# Side-chain changes in a minibinder against an archaeal DUF424 protein

The target was a DUF424 domain-containing protein from Archaea.

Target sequence: MNMRKWGRCVLLATCDAELLGKILREGKIVFEVREEFFKGSKVSVDEAIDLMKQSTIVNMVGQNIVGKAIERGLIHPEAVLRISGVPHAQIVKM

Starting binder sequence: NEEERERLLIREIIKAVLALISLLGASGSKQALKELIKEVEKSIKEVKDEEFKEVLKRILKEAKKIEKQPDFTWEEVEVIMKILVDYWDKQ

Here is the predicted structure of the unmutated complex.
Amino acid sequence: MNMRKWGRCVLLATCDAELLGKILREGKIVFEVREEFFKGSKVSVDEAIDLMKQSTIVNMVGQNIVGKAIERGLIHPEAVLRISGVPHAQIVKM
Amino acid sequence: NEEERERLLIREIIKAVLALISLLGASGSKQALKELIKEVEKSIKEVKDEEFKEVLKRILKEAKKIEKQPDFTWEEVEVIMKILVDYWDKQ
Repeated sequence: MNMRKWGRCVLLATCDAELLGKILREGKIVFEVREEFFKGSKVSVDEAIDLMKQSTIVNMVGQNIVGKAIERGLIHPEAVLRISGVPHAQIVKM
Repeated sequence: NEEERERLLIREIIKAVLALISLLGASGSKQALKELIKEVEKSIKEVKDEEFKEVLKRILKEAKKIEKQPDFTWEEVEVIMKILVDYWDKQ
């Protein structure tokens, strides 16, 4: 999990730990779970969900974190993009 | 109203930048950047607020600089995001 503050904007980049640094491929789409964007503190899924509630922008990758965000009503399942079976979702509260 | 429309544009541009960050170094990154440029160019023509229009012009300038390069970095894309976030933060 990586958290950045730009004025009152809080940007949270989070992914399931096993995905960090992985490259996901599906057809023409290539997605890298880039450490420079996602790597920071390791937190539980519940802690990440709590931080999402306080964040302005969230970029999230992985079945565990995306699944929990859906369960807690933070994102709609229809807003989830899947690449190689791995879900991705974004929240922009601006 | 104009404020709500500006907020929707800000959200759309932020989402496009987040997608671009995910594609850094990927085969689709140039196409994603071209789509961002196209959307920003369209927005410049439609926005009436002169301050927001100037913000969009700054974003366009930075995006076109990146488009001319064979590769680009997170730091270069971050510049674009910060321009927009700084404008939003002043509102």

All structures and binding outcomes here were computed rather than measured.

## R7I

After R7I, the binder was predicted to hold the target more loosely than the starting design, which remained the parent. Binder R7, in helix 1, had only grazed target M94, yet the isoleucine variant had no reliable pose. So marginal a contact did not explain the loss.

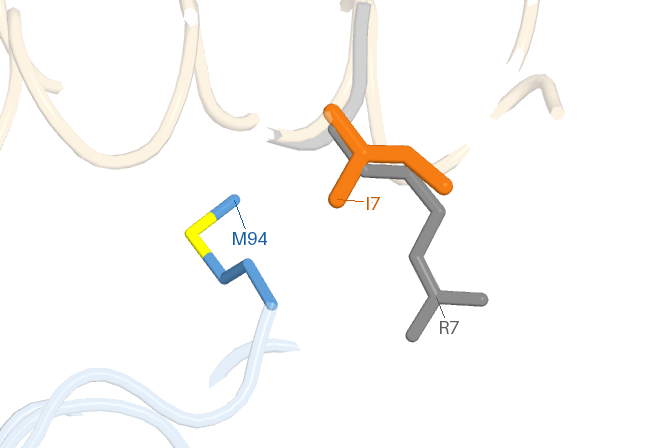
R7I near target M94, with the old side chain gray, the new one orange and target residues blue. These views use one predicted model apiece and draw its polar contacts as dashes; the discussion ignores those that don't recur across predictions.

## L18A

The L18A variant showed better predicted binding and became the parent. In helix 1, leucine had rested against target I57 and Q90. Alanine instead touched target V92 and hydrogen-bonded to Q90 through its backbone. The pose shifted: binder I10 and R11 lost their packing, while L24 reached target F37, A26 reached target F31, and G25 paired backbones with target E32. The smaller side chain probably let the helix settle differently.

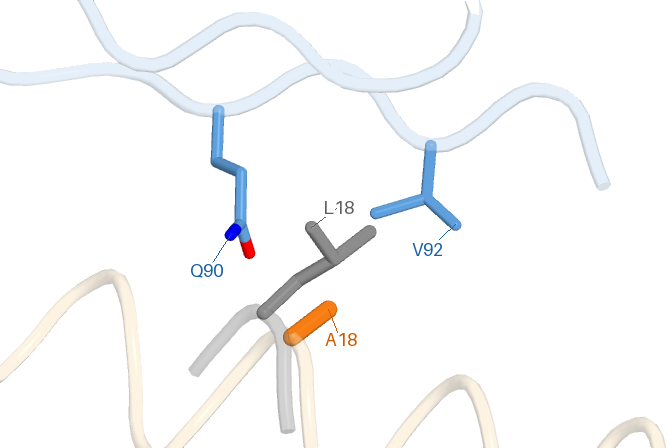
L18A near target Q90 and V92, with the old binder laid onto the new pose.

## R11Q, I21L and S27K

With R11Q, I21L and S27K engineered in, the binder was modelled as a far looser partner, without a dependable pose. Binder R11 had scarcely reached target M94, but I21 had contacted target F37, and S27 had nestled against target I29 and V30, hydrogen-bonding to the V30 backbone. A long lysine may have suited that close fit poorly, although no change was tested alone.

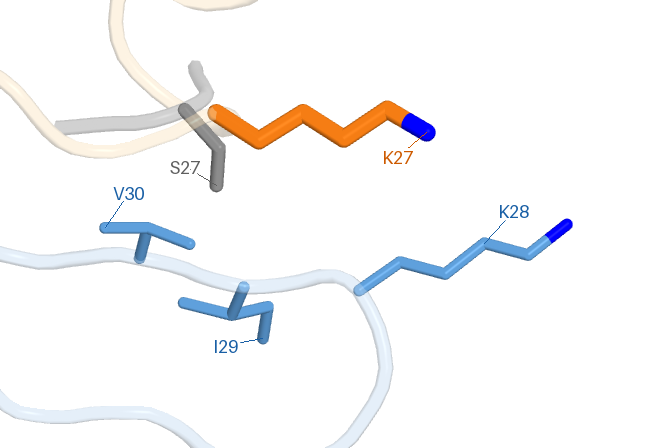
S27K beside target K28, I29 and V30.

## A18D, G25R and K82R

A18D, G25R and K82R, applied to the parent, yielded a much looser predicted binder that could not be placed reliably. Aspartate put a charge where alanine had touched hydrophobic target V92, and arginine added bulk where glycine had met the target E32 backbone. Either seemed more disruptive than the conservative change at binder K82, against target W6.

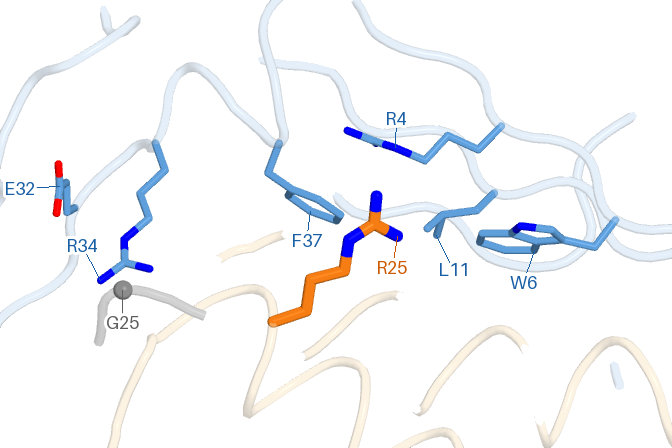
G25R laid onto the parent's pose, near target W6, E32, R34 and F37.

## A19G, F72L and M81A

With A19G, F72L and M81A, predicted affinity fell sharply and the pose became uncertain. Binder A19 had brushed target Q90, the F72 backbone had bonded to target R34, and M81 had leaned on target W6. Glycine may have destabilized helix 1, while alanine may have left a gap beneath helix 4.

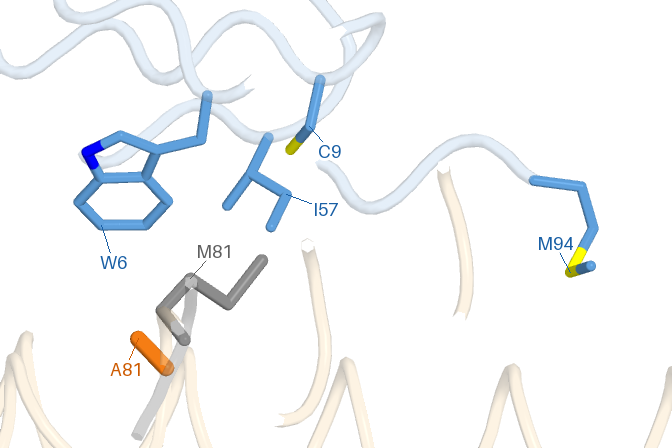
M81A among target W6, C9, I57 and M94.

## A18L, S27T and K82E

Computed binding after A18L, S27T and K82E deteriorated greatly. Binder L18 returned to target I57 and Q90, T27 bonded to the backbone of target K28 instead of V30, and E82 stayed against target W6. The contacts that binder L24, G25 and A26 had gained with L18A disappeared, suggesting that leucine restored the earlier seating.

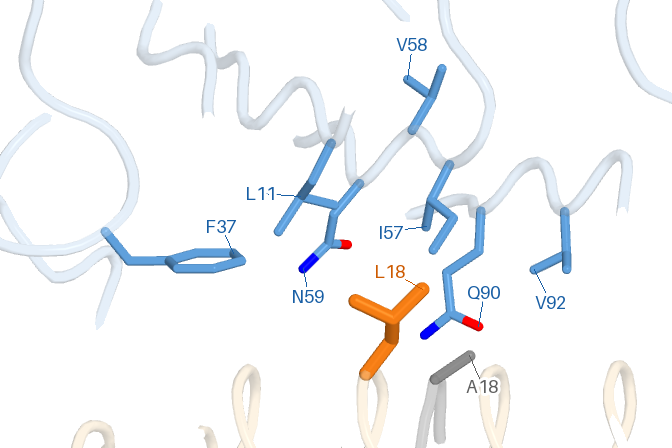
A18L near target I57, Q90 and V92.

## A19L, L24H and E78Y

After A19L, L24H and E78Y, the binder was expected to grip far more loosely than the parent, and no clear pose emerged. Leucine added bulk near target Q90, histidine put polarity where binder L24 had met target F37, and tyrosine replaced a glutamate that had touched and hydrogen-bonded to target W6. Any of these could have contributed.

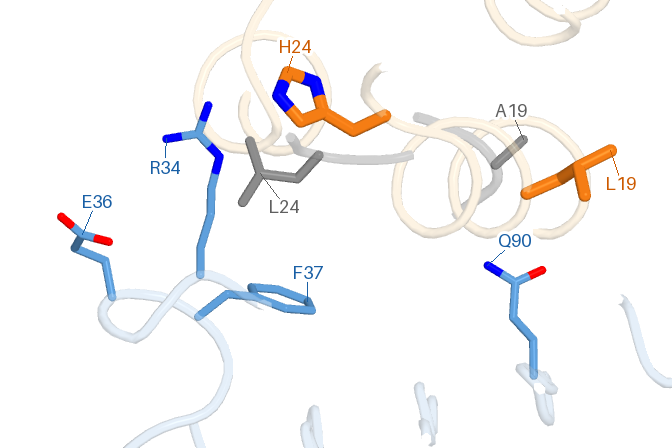
L24H and A19L with target R34, E36, F37 and Q90.

## A26M, S27Q and W88S

The A26M, S27Q and W88S variant showed much poorer predicted binding, with no trustworthy pose. Small binder residues A26 and S27 had fitted against target I29 to F31, where longer side chains may have been crowded. In helix 4, serine removed the ring that had covered target M94.

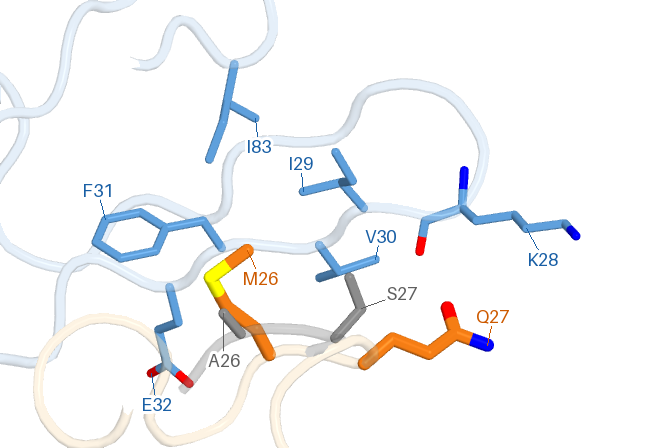
S27Q and A26M beside target I29, V30 and F31.

## D71S

With D71S alone, the binder became a far looser partner in the prediction and lacked a reliable pose. Binder D71, in the loop before helix 4, had formed a salt bridge with target R34. Neutral serine could not supply that charge pairing, which had probably steadied the complex.

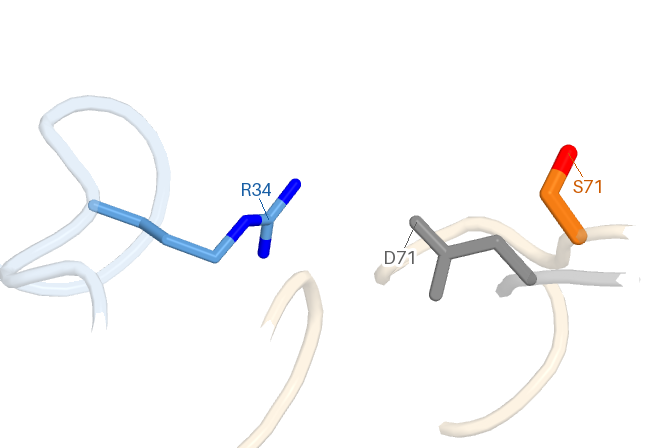
D71S opposite target R34.

## D71W

D71W, applied to the same parent, yielded a much weaker modelled binder, again of uncertain placement. A large aromatic residue and a small polar one had now both fared badly, pointing to the lost charge opposite target R34 rather than to size.

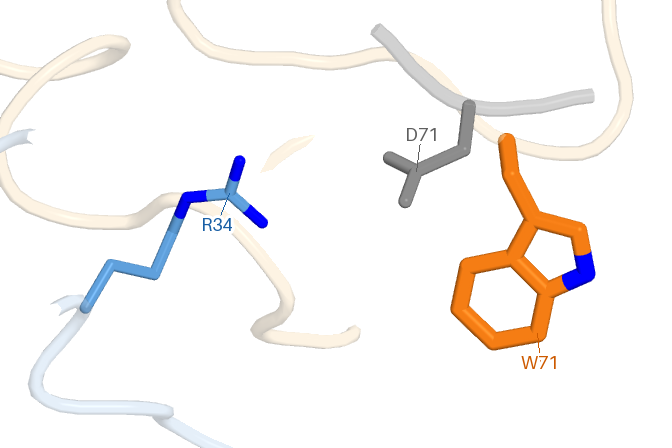
D71W opposite target R34.

## W88Y and D89N

With W88Y and D89N, expected affinity dropped steeply, leaving no convincing pose. Binder W88 had lain against target M94, and D89 had held target R8 through a salt bridge and a hydrogen bond to its backbone. Shrinking the ring and removing the charge together may have loosened the end of helix 4 in this parent.

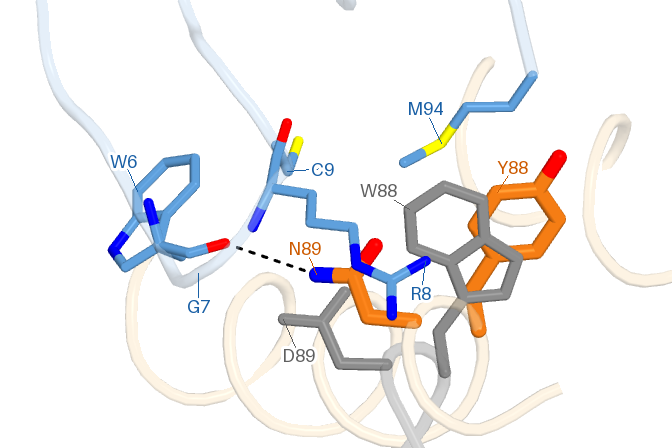
D89N and W88Y near target G7, R8 and M94.

## E4L, E75K and W88Y

Predicted binding after E4L, E75K and W88Y improved, and all three were carried forward. Binder Y88 still contacted target M94, without tryptophan's backbone bond to target R8. Binder K75 just reached target E36, W74 lost its packing there, and position 4 still made no steady contact. Reversing a negative charge near target E36 may have helped, but the contacts did not single out a cause.

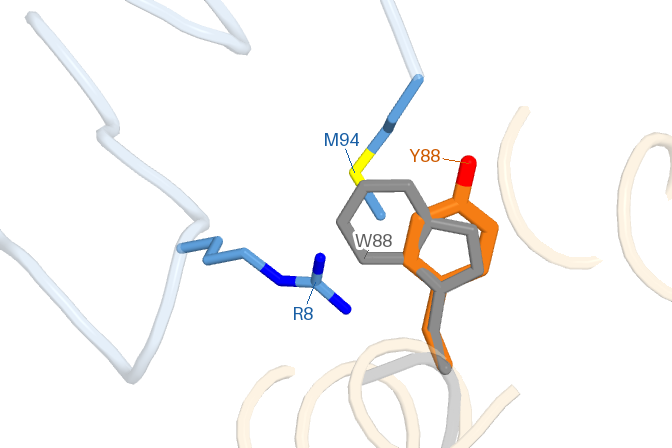
W88Y beside target R8 and M94.

## L8R, V55T and D89N

After L8R, V55T and D89N, the binder was predicted to hold on more tightly and became the parent. Binder N89 gave up the salt bridge with target R8 and bonded to the target W6 backbone. Binder Y88 gained target C9 and W74 regained target E36, while E78 lost its packing against target W6. Binder positions 8 and 55 made no steady contact, so the cause remained unclear. Y88 with N89, unfavorable earlier, was accommodated in this background.

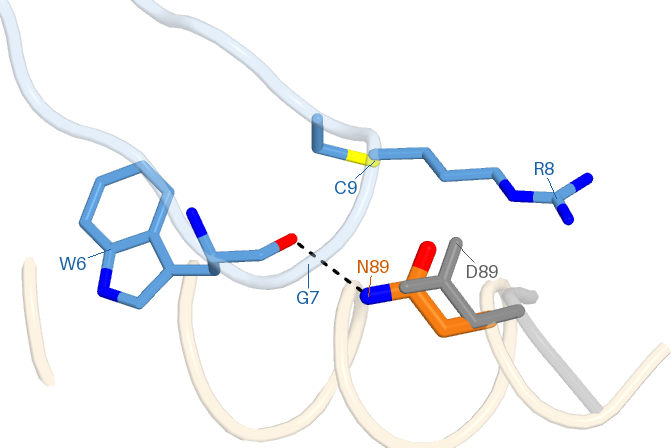
D89N beside target W6, G7, R8 and C9.

## I14M

The I14M variant showed far poorer computed binding and could not be positioned with confidence. Binder I14 had pressed against target M94. Methionine is also hydrophobic, so isoleucine's compact, branched shape was probably what mattered.

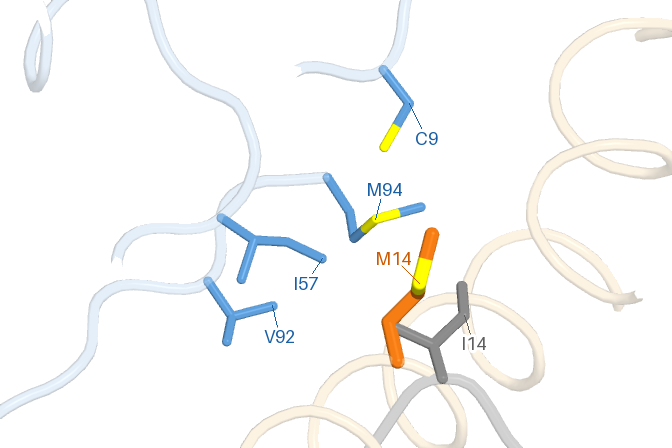
I14M among target C9, I57, V92 and M94.

## L24F

With L24F engineered in, the binder was modelled as an essentially unchanged partner, and the parent was kept. Phenylalanine retained leucine's contact with target F37 and extended to R34 and E36. Other contacts appeared too, but binder T73 left target E36 and W74 left target W6, so gains and losses may have cancelled.

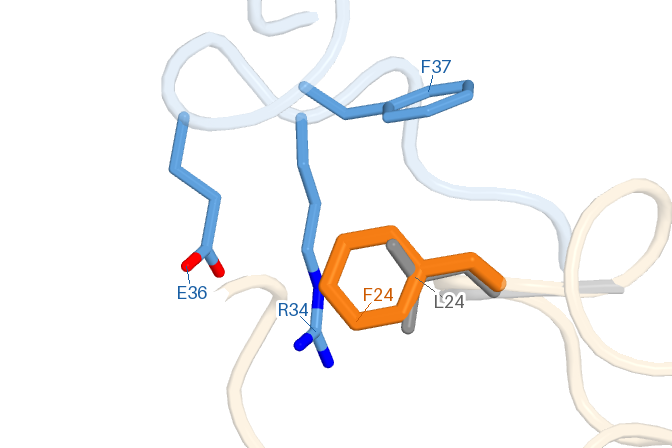
L24F beside target R34, E36 and F37.

## L4E, D71Y and Y88W

L4E, D71Y and Y88W together yielded a far looser predicted binder with no settled pose. Two changes restored starting residues, one replacing the tyrosine against target C9 and M94. D71Y removed the salt bridge to target R34, a likely contributor given the earlier single changes there.

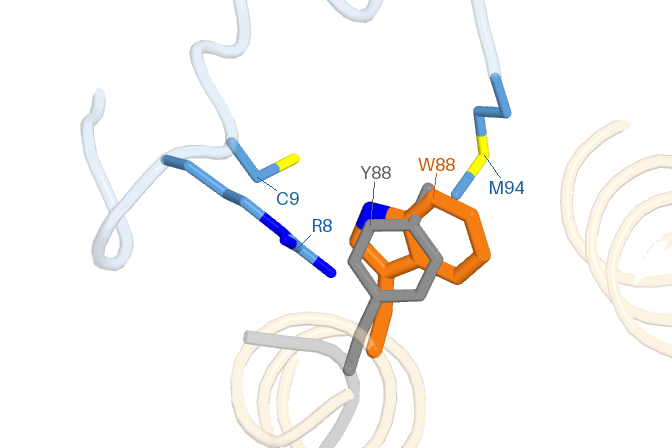
Y88W near target R8, C9 and M94.

## D71S and Y87W

With D71S and Y87W, computed affinity decreased greatly. Binder S71 lost the link to target R34, and position 87 made no steady contact with either side chain. Binder T73 and Y88 also lost packing. New contacts from binder E78, M81 and N89 apparently could not compensate.

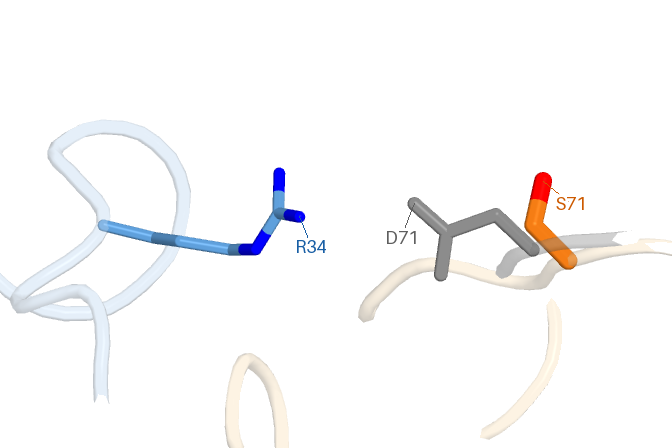
D71S near target R34.

## K15R and E35D

Modelled binding after K15R and E35D improved, and both were kept. Binder K15 had made no steady contact, whereas R15 lay along target V92 and M94 and bonded to the M94 backbone, a role suited to arginine's reach and hydrogen-bond donors. The pose shifted: binder A19 replaced A18 in bonding to target Q90, S22 bonded to target N59, and I21 and L24 left target F37. Binder position 35 stayed off the interface, making arginine the likelier cause, though it was not isolated.

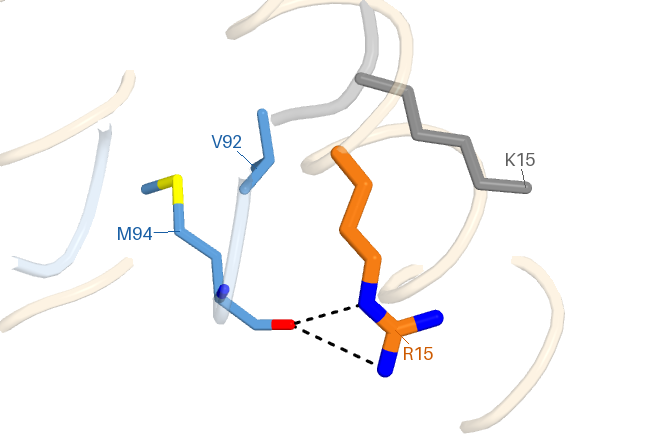
K15R beside target V92 and M94.

## G25W, A26I and T73Y

After G25W, A26I and T73Y, the binder was predicted to hold the target much more loosely. Binder W25 reached target R4, W6 and F37, and I26 touched target F31, F38, N59 and H88, but alanine's backbone pairing with target R34 was gone. Binder Y73 made no steady contact, and R15, S22 and L23 lost interactions. The added bulk probably disturbed the seating of helix 1.

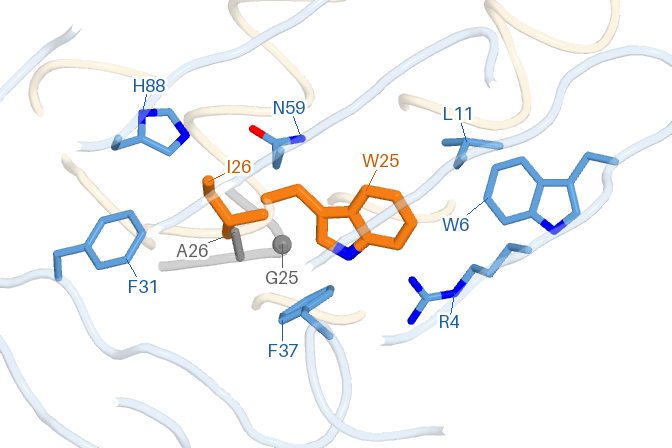
A26I and G25W among target W6, F31, F37, N59 and H88.

## The resulting design

The best design was the K15R and E35D variant, which also carried E4L, L8R, L18A, V55T, E75K, W88Y and D89N. Its interface was confidently modelled, and its predicted binding was far better than that of the start.

Final sequence: NEELRERRLIREIIRAVAALISLLGASGSKQALKDLIKEVEKSIKEVKDEEFKETLKRILKEAKKIEKQPDFTWKEVEVIMKILVDYYNKQ

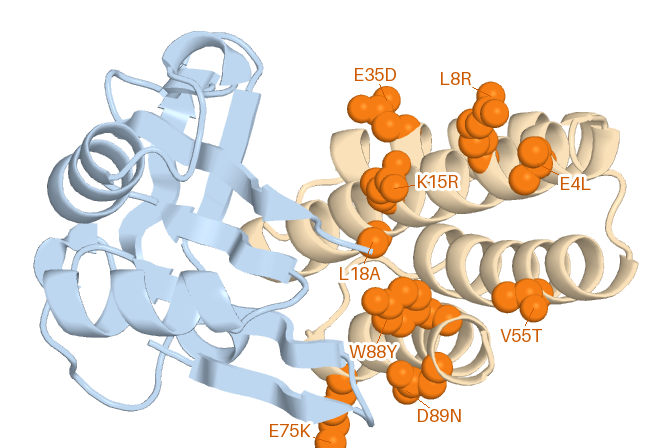
The final complex, with the target pale blue, the binder pale orange and side chains that differ from the start as orange spheres.

## What this target wants from a binder

Along binder helix 1, the predictions favored branched I14 and long R15 against target M94, followed by small residues that probably allowed a close approach: A18, A19, S22, G25, A26 and S27. Several of these hydrogen-bonded to target Q90, N59, R34 or E32, while binder L23 covered target F31.

Along binder helix 4, they favored aromatic W74 against target R4, W6, L11, E36 and F37, with binder E78, M81, K82 and V85 lining target W6. Aromatic Y88 bridged target C9 and M94, and polar N89 bonded to the target backbone at W6 and R8.

The predictions disfavored methionine at binder position 14, combinations that enlarged positions 18, 19 or 25 to 27, and combinations that shrank M81 to alanine or W88 to serine. They also disfavored every tested replacement of binder D71, arguing for an acidic residue there, although its salt bridge to target R34 was not among the final contacts.